# Designing a nanobody against a Pseudomonas Ig-like domain

A surface of strands and loops, where oily side chains lie among polar ones and exposed backbone, poses a chemical problem. Covering a nonpolar group is usually favorable, but covering a polar one strips away water that a hydrogen bond must replace. Our nanobody faces such a surface on a bacterial Ig-like domain-containing protein from Pseudomonas. The structures here are models, and every effect on binding is predicted from them rather than measured.

Target sequence: MSTSQSNAIVPTIVSVKGASGVEIANGGTTIETSVTLAGTAEPAQKVEVFDGAFAKGAAAVDPTGKWALSLTGLSVGLHSITAKALYGAGDASLPRTFTVVLNK

Starting nanobody: EVQLVESGGGLVQAGESLRLSCAASGSISGILFMGWYRQPPGKQREGVAAINSDGNTQYAESVKGRFAISKANAKNTVYLQMNSLRPEDTAVYYCKVETRYATYWGQGTQVTVSS

Here is the predicted structure of the unmutated complex.
């Protein structure tokens, strides 16, 4: 019988940067259609990264508890990013959002 | 307290249609998207369709052209029109509302498509 897994680290999303390396704040806007996501999770595990309802890829969590994933080809409009643990109970991060706008 | 109430599931034959509804009880603020997920027998829950707050939609490839998601003008209600149903669409279908503050799930409604 397994015991509860109450100590599993819940993933977080800590930064979103455009191709230029400039941080896009939570709820912020960008003209970039490519971003690099970074966050934390359980060391030596994996997270699955979602944009809205659909997975965009998985990322390995390094021994220090950090992960990163680059997304390309982002559509114009709102993006709501979450990271879901591929371990434990499958807990997900809070959403990190940004809006891709047309270049003015 | 917000609760999501799904309806419209059932047993149908291949090629037929069903319409799922999901209504929220109470006020929800900060909605990012609303959507439908399904859990086929013996498989993990998977996304089917979603509509975000700006009206953009997402669909799984396996349902594009057959399923349509929409939301009601009265707010906090989302629909899934499922046409040309196939046996592989058999699953428990769950409604989800993702907000800036919390995620809400319905209890699920069974859809069974016989050949």
């Amino acid at each position: 019988m397994s015991t509860s897994q109450s100590n599993a680290i819940v993933p977080t999303i800590v930064s979103v940067k455009g191709a230029s390396g400039v941080e896009i704040a939570n709820g912020g806007t960008t003209i970039e259609t490519s971003v690099t996501l970074a966050g934390t999770a359980e060391p030596a595990q994996k997270v699955e990264v979602f944009d809205g309802a659909f997975a965009k890829g998985a990322a390995a969590v390094d021994p220090t508890g950090k992960w990163a994933l680059s997304l390309t080809g982002l559509s114009v409009g709102l993006h709501s990013i979450t990271a879901k643990a591929l371990y434990g109970a499958g807990d997900a991060s809070l959403p990190r959002t940004f809006t891709v706008v047309l270049n003015k | 307290e917000v609760q999501l109430v799904e309806s419209g599931g059932g047993l149908v034959q291949a090629g037929e249609s069903l319409r799922l509804s999901c209504a929220a009880s109470g006020s929800i603020s900060g909605i990012l998207f609303m959507g439908w997920y399904r859990q086929p027998p013996g498989k993990q829950r998977e996304g089917v369709a979603a509509i975000n707050s700006d009206g953009n939609t997402q669909y799984a490839e396996s349902v594009k052209g057959r399923f349509a998601i929409s939301k009601a003008n009265a707010k906090n209600t989302v629909y899934l029109q499922m046409n040309s149903l196939r046996p592989e669409d058999t699953a428990v279908y769950y409604c989800k509302v993702e907000t800036r503050y919390a995620t809400y799930w319905g209890q699920g409604t069974q859809v069974t498509v016989s050949s």

Numbering runs sequentially along each chain, not by an antibody scheme, and CDR1 to CDR3 are the nanobody's variable loops. Each design is made from, and compared with, the best so far, called the parent.

## Design 1: Q58M

The binder's Q58, in CDR2, hydrogen-bonds to the backbone of target D51 and A53 and rests against target F54. Can methionine do that job?

Result: The design comes out far behind in the prediction and is dropped. The model cannot place it reliably on the target. Methionine has similar reach but no amide, so the backbone hydrogen bonds are probably what it misses.

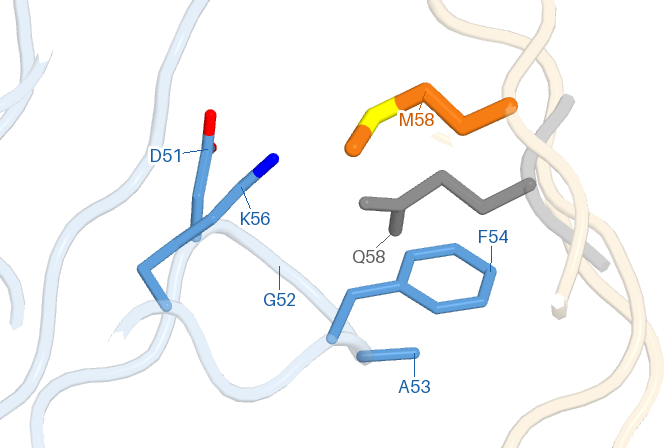
Q58M beside target D51, A53 and F54, with the old side chain gray, the new one orange and target residues blue. Each close-up shows one of several predicted models, with close polar atoms joined by dashes; the text follows the consensus of the predictions, so the two can differ.

## Design 2: T99G

The binder's T99, in CDR3, only grazes target P95. What happens if its side chain goes?

Result: Binding is far less likely, by the model, and threonine stays. No dependable binding geometry emerges. So faint a contact does not explain this; glycine's flexibility may unsettle the loop.

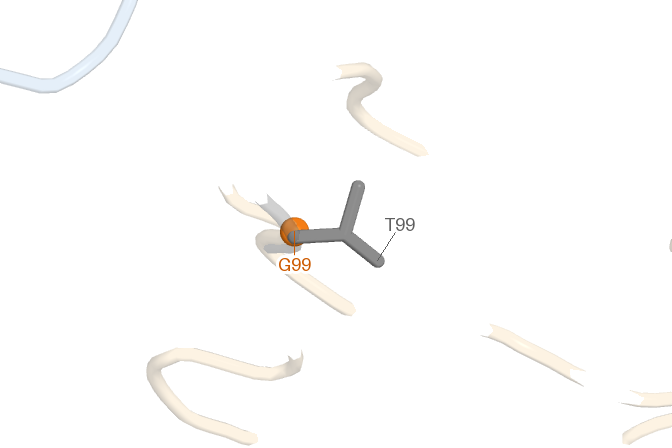
T99G, with the variant overlaid on the parent's pose.

## Design 3: D54L

In CDR2, the binder's D54 hydrogen-bonds to the backbone of target L78. How does nonpolar leucine compare?

Result: It comes out ahead in the prediction, and D54L is carried forward. Leucine lies against target L78, while the binder's N56 takes up hydrogen bonding to that residue's backbone. The interface plausibly benefits from a nonpolar contact while the backbone still has a partner.

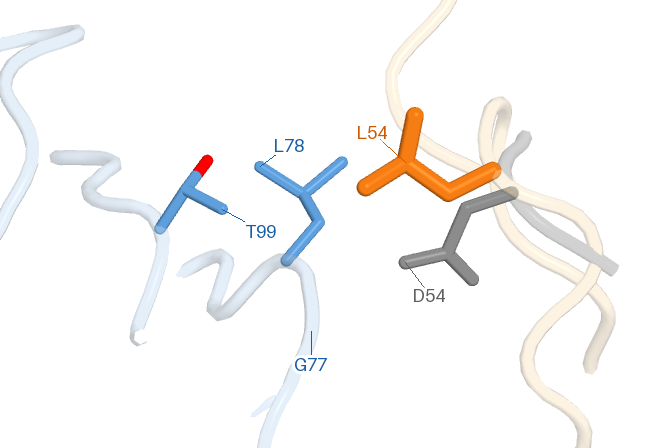
D54L near target G77, L78 and T99.

## Design 4: L32G

The binder's L32, in CDR1, sits against target P95 and T97. What does glycine do here?

Result: The prediction puts it far behind, so the parent stands. Its placement on the target is uncertain. Removing the side chain presumably leaves the proline ring uncovered and may also loosen CDR1.

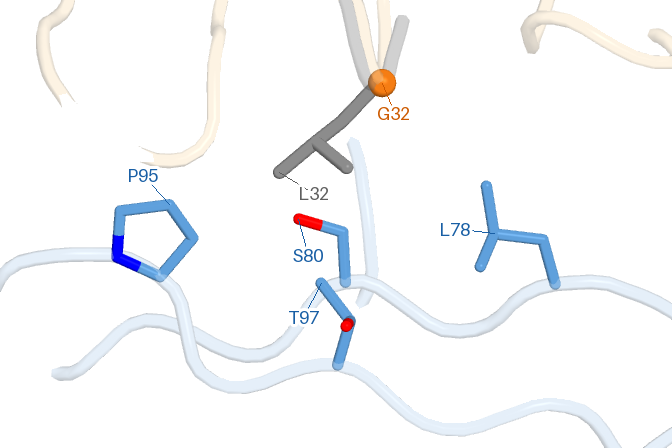
L32G overlaid on the parent's pose, with target L78, S80, P95 and T97.

## Design 5: E98Q and A102S

Both positions are in the binder's CDR3, where E98 brushes target P95 and A102 has no lasting target contact. What follows from glutamine and serine?

Result: The pair is more likely to bind, by the model, and both replacements are kept. Q98 settles against target P95, while S102 makes no stable contact. A neutral amide may be easier than a carboxylate to hold beside proline, but neither replacement is tested alone, so the credit stays shared.

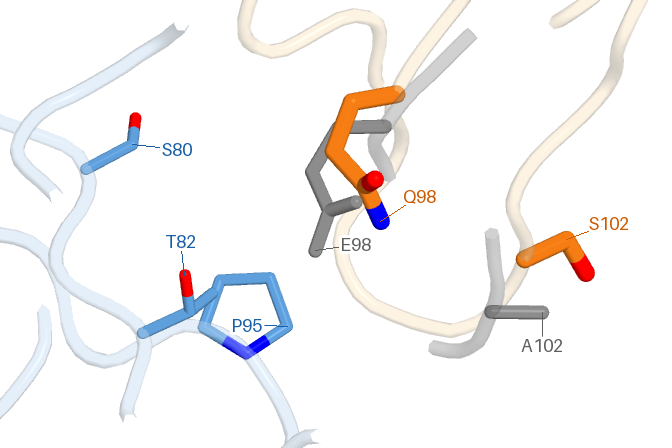
E98Q and A102S, with target S80, T82 and P95.

## Design 6: L32E

The binder's L32 still covers target P95 and T97. How does glutamate, of comparable size but charged, fare?

Result: It falls far behind in the prediction and is discarded. The model finds no convincing arrangement of the complex. A carboxylate is costly to take out of water, and proline offers it no compensating hydrogen bond, which may explain the loss.

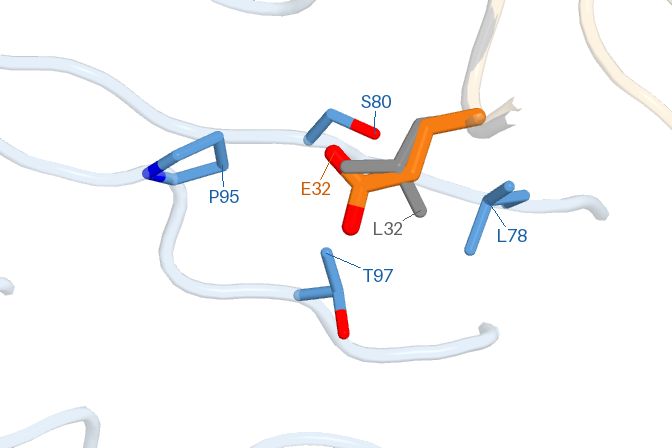
L32E overlaid on the parent's pose, near target L78, S80, P95 and T97.

## Design 7: N52L

The binder's N52, in CDR2, touches target L78 and hydrogen-bonds to its backbone. What comes of exchanging its amide for leucine's hydrocarbon?

Result: This design comes out far ahead in the prediction and becomes the parent. L52 nestles against target L78 and H79, and the binder's L54 now reaches target T99 too. The neighboring leucines seem to form a nonpolar patch worth more than the lost hydrogen bond.

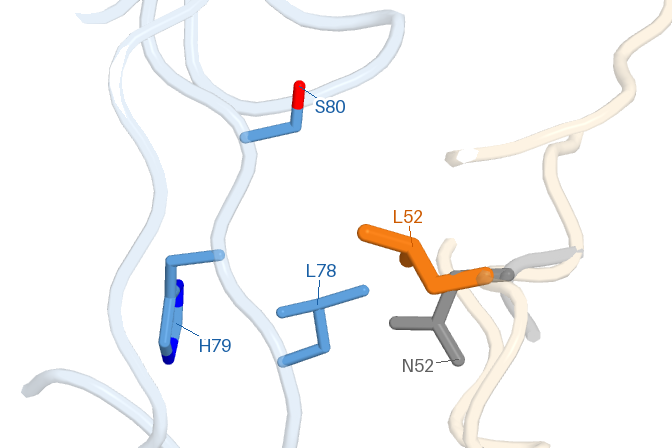
N52L beside target L78, H79 and S80.

## Design 8: Y59S

The binder's Y59, in CDR2, makes glancing contact with target F54. What if its ring gives way to serine?

Result: The prediction is about level, and the parent is retained. Serine skims target F54 much as tyrosine does, suggesting that the ring contributes little to this interface.

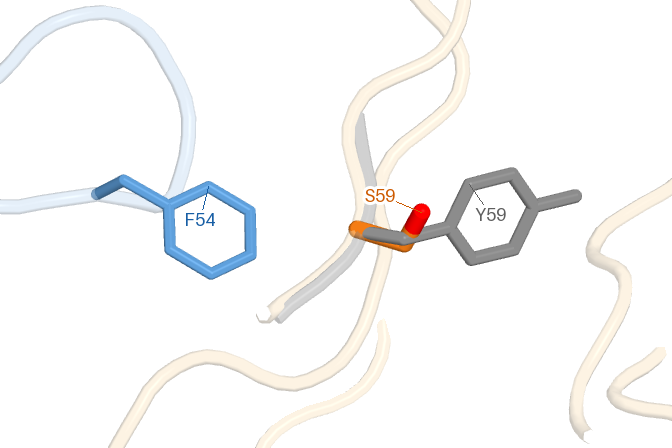
Y59S near target F54.

## Design 9: L52Y

The binder's L52 lies against target L78 and H79. How does tyrosine, with a ring and a hydroxyl, compare?

Result: By the model it is less likely to bind, so leucine stays. Y52 contacts target L78, H79 and S80, and hydrogen-bonds to target D51 and the backbone of G52 and S80. Yet binder L54 loses target T99, and binder Q98 loses target P95. The larger ring apparently makes its own contacts at the expense of the wider fit.

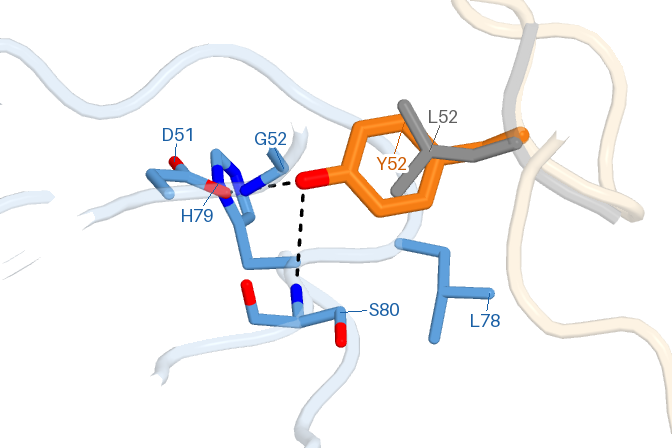
L52Y among target D51, G52, L78, H79 and S80.

## Design 10: R100K

The binder's R100, in CDR3, lightly touches target N26, L94, P95 and T97. Does it matter which side chain carries the positive charge?

Result: The design is about as likely to bind as the parent, by the model, and is not adopted. Lysine grazes only target L94 and P95, so arginine's other light contacts appear dispensable.

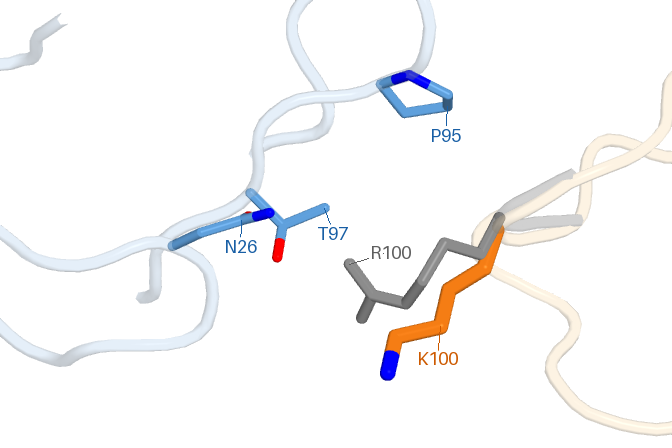
R100K with target N26, P95 and T97.

## Design 11: Y59F

The binder's Y59 remains at the fringe of target F54. What does removing just its hydroxyl do?

Result: The design is neither clearly ahead nor behind in the prediction, and tyrosine stays. Phenylalanine makes the same faint contact. Together with the serine result, this suggests a tolerant position.

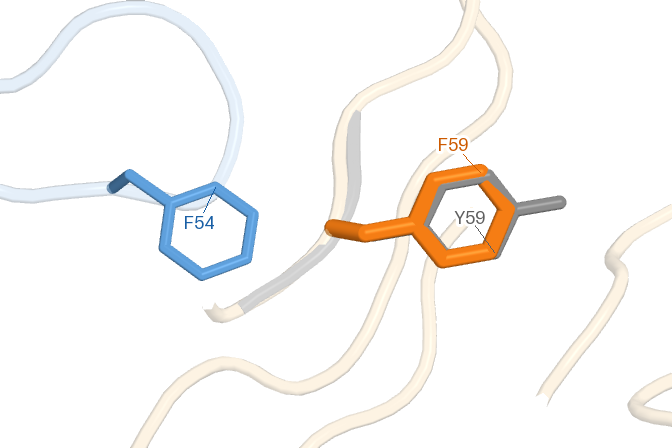
Y59F near target F54.

## Design 12: L54D and N56D

In CDR2, the binder's L54 contacts target L78 and T99, while its N56 rests on target G77 and hydrogen-bonds to the L78 backbone. How do two aspartates fare?

Result: They come out behind in the prediction, and neither is kept. D54 touches target L78 and bonds to its backbone, but D56 only skims target V76, G77 and L78, and binder L52 loses target H79. Lost nonpolar cover, the missing amide and repulsion between nearby charges could all contribute.

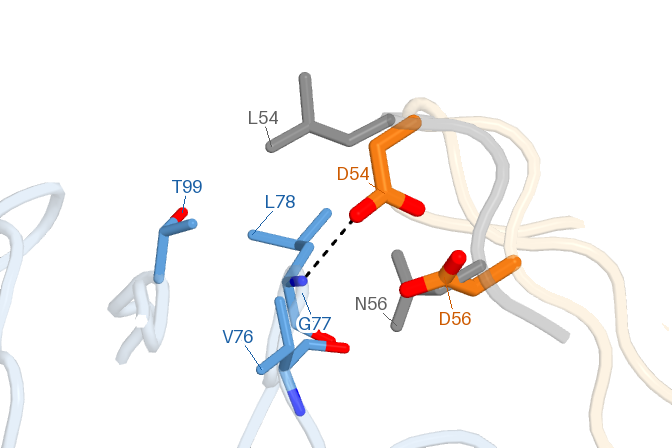
L54D and N56D beside target V76, G77, L78 and T99.

## Design 13: S53Y and R100Y

The binder's S53, in CDR2, brushes target L78, and its R100 brushes target N26, L94, P95 and T97. What does a tyrosine at each position bring?

Result: Binding becomes far less likely, by the model, and the parent stands. Y53 presses against target L78, Y100 grazes target L94 and P95, and binder F33 gains contact with target A53. These contacts do not explain the drop, and either replacement could be responsible.

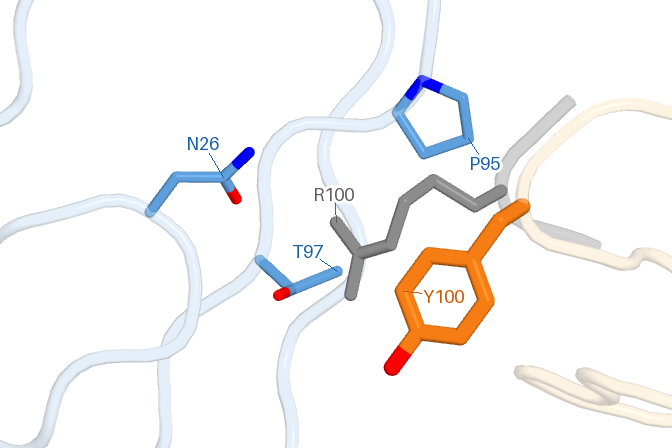
R100Y with target N26, P95 and T97.

## Design 14: F33W and L52N

The binder's F33, in CDR1, lies over target G52 and S80, and its L52 meets target L78 and H79. What happens with a larger ring at 33 and the original asparagine at 52?

Result: The combination lands far behind in the prediction and is set aside. Its position on the target is unresolved. Design 7 suggests that losing leucine is costly by itself, so tryptophan's share is unknown.

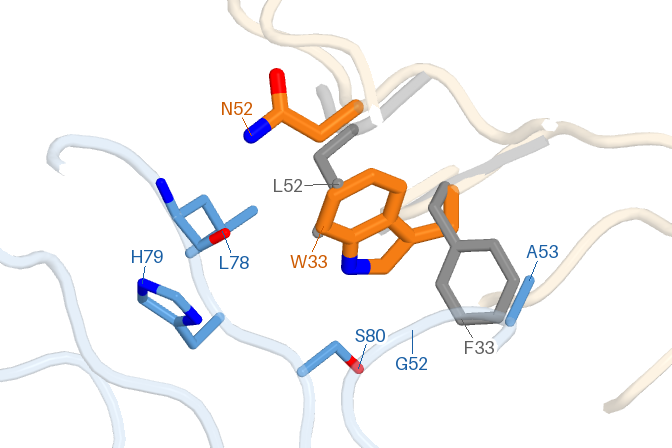
F33W and L52N overlaid on the parent's pose, with target G52, A53, L78, H79 and S80.

## Design 15: F33V and R100Y

The binder's F33 covers target G52 and S80, while its R100 hovers by target N26, L94, P95 and T97. How does a smaller residue at 33 fare alongside tyrosine at 100?

Result: The model rates this design less likely to bind, and it is dropped. V33 hardly reaches target G52 and S80, Y100 skims target L94 and P95, and binder Q98 loses its contact with that proline. Valine may be too short, though its effect cannot be separated from tyrosine's.

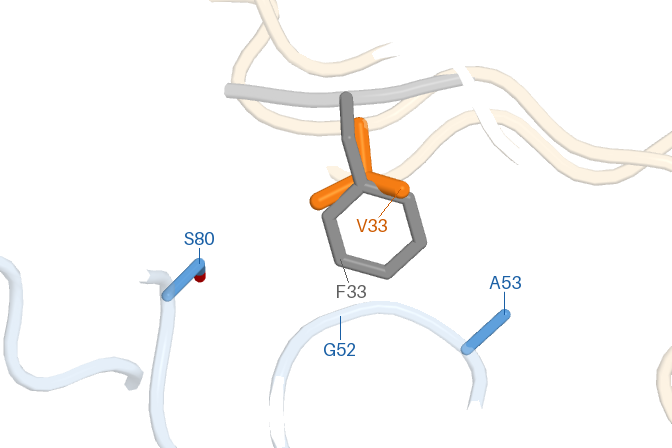
F33V near target G52, A53 and S80.

## Design 16: L32W

The binder's L32 spans target P95 and T97. What does a larger nonpolar side chain make of this spot?

Result: Tryptophan comes out far behind in the prediction, and leucine remains. W32 keeps target P95 but not T97, and binder F33, L52 and L54 lose target S80, H79 and T99, respectively. Its bulk probably shifts the whole binder. With glycine and glutamate, this points to a need for both nonpolar character and moderate size.

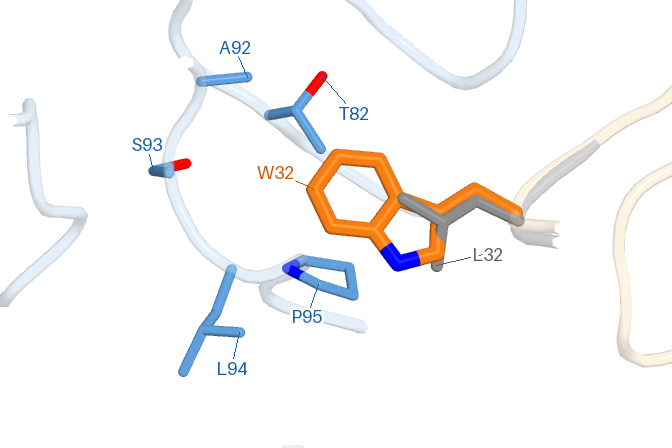
L32W with target T82, A92, S93, L94 and P95, the parent overlaid on the new pose.

## Design 17: N56S

The binder's N56 touches target G77 and hydrogen-bonds to the backbone of target L78. Can serine's hydroxyl take the amide's place?

Result: The design is less likely to bind, by the model, so asparagine stays. S56 merely grazes target L78, while binder L52 loses target H79 and binder L54 loses target T99. Binder R100 gains hydrogen bonds to target N26 and T97, evidently without compensating. Like aspartate earlier, serine misses the backbone bond, which may help seat CDR2.

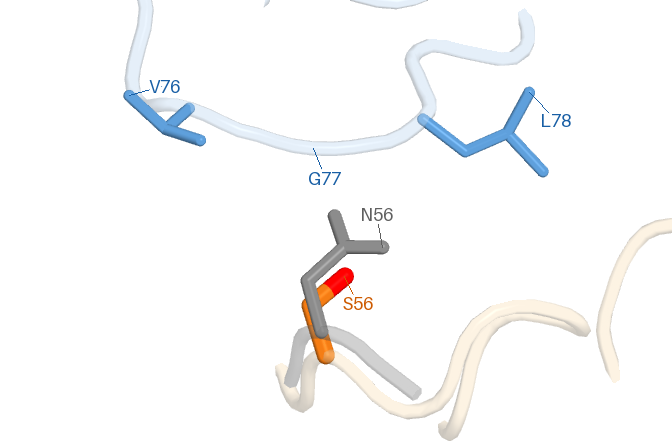
N56S beside target V76, G77 and L78.

## Design 18: T99W and R100Y

In CDR3, the binder's T99 brushes target P95, and its R100 lightly meets target N26, L94, P95 and T97. What do two aromatic residues do here?

Result: The prediction places them behind the parent, and neither is kept. Y100 hydrogen-bonds to target N26 and lies against target L94 and P95, but W99 only grazes that proline and binder Q98 loses its hold on it. The rings may rearrange CDR3 unfavorably. All the designs with R100Y fall behind, but none isolates it.

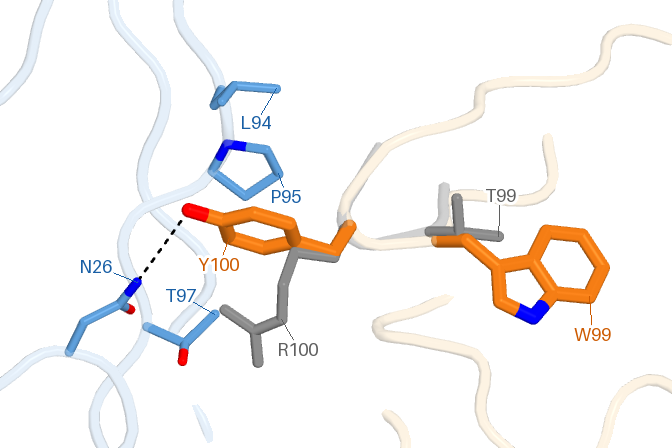
T99W and R100Y near target N26, L94, P95 and T97.

## The best design and what this target wants

Design 7 is the best overall, carrying N52L, D54L, E98Q and A102S. It comes out far ahead of the starting nanobody in the prediction, and the model is confident of its interface.

Final sequence: EVQLVESGGGLVQAGESLRLSCAASGSISGILFMGWYRQPPGKQREGVAAILSLGNTQYAESVKGRFAISKANAKNTVYLQMNSLRPEDTAVYYCKVQTRYSTYWGQGTQVTVSS

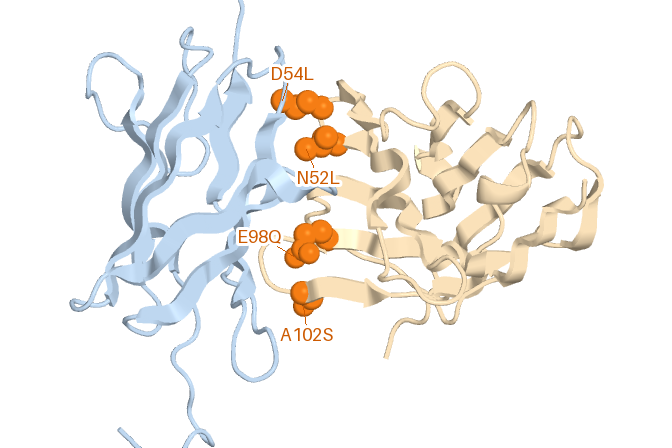
The final complex, with the target pale blue, the binder pale orange and side chains that differ from the start as orange spheres.

The predictions favor medium-sized nonpolar side chains supported by amides that bond to the target's backbone. Leucines at binder positions 52 and 54 cover target L78 and reach H79 and T99, and another at binder position 32 covers target P95 and T97. Binder N56 supplies the bond to the target's L78 backbone, and binder Q58 those to target D51 and A53.

Around this core, the favored design keeps binder F33 over target G52 and S80 and binder Q98 against target P95, though neither is tested alone. Framework residues Y37 and A60, never varied, contact target A53 and F54. Binder position 59 tolerates serine or phenylalanine, and 100 accepts lysine.

On the binder, the predictions argue against glycine at 32 or 99, negative charge at 32 or at 54 and 56 together, and loss of the amide at 56 or 58. They also disfavor large rings at 32 and 52, where a side chain can make contacts of its own while costing others across the interface.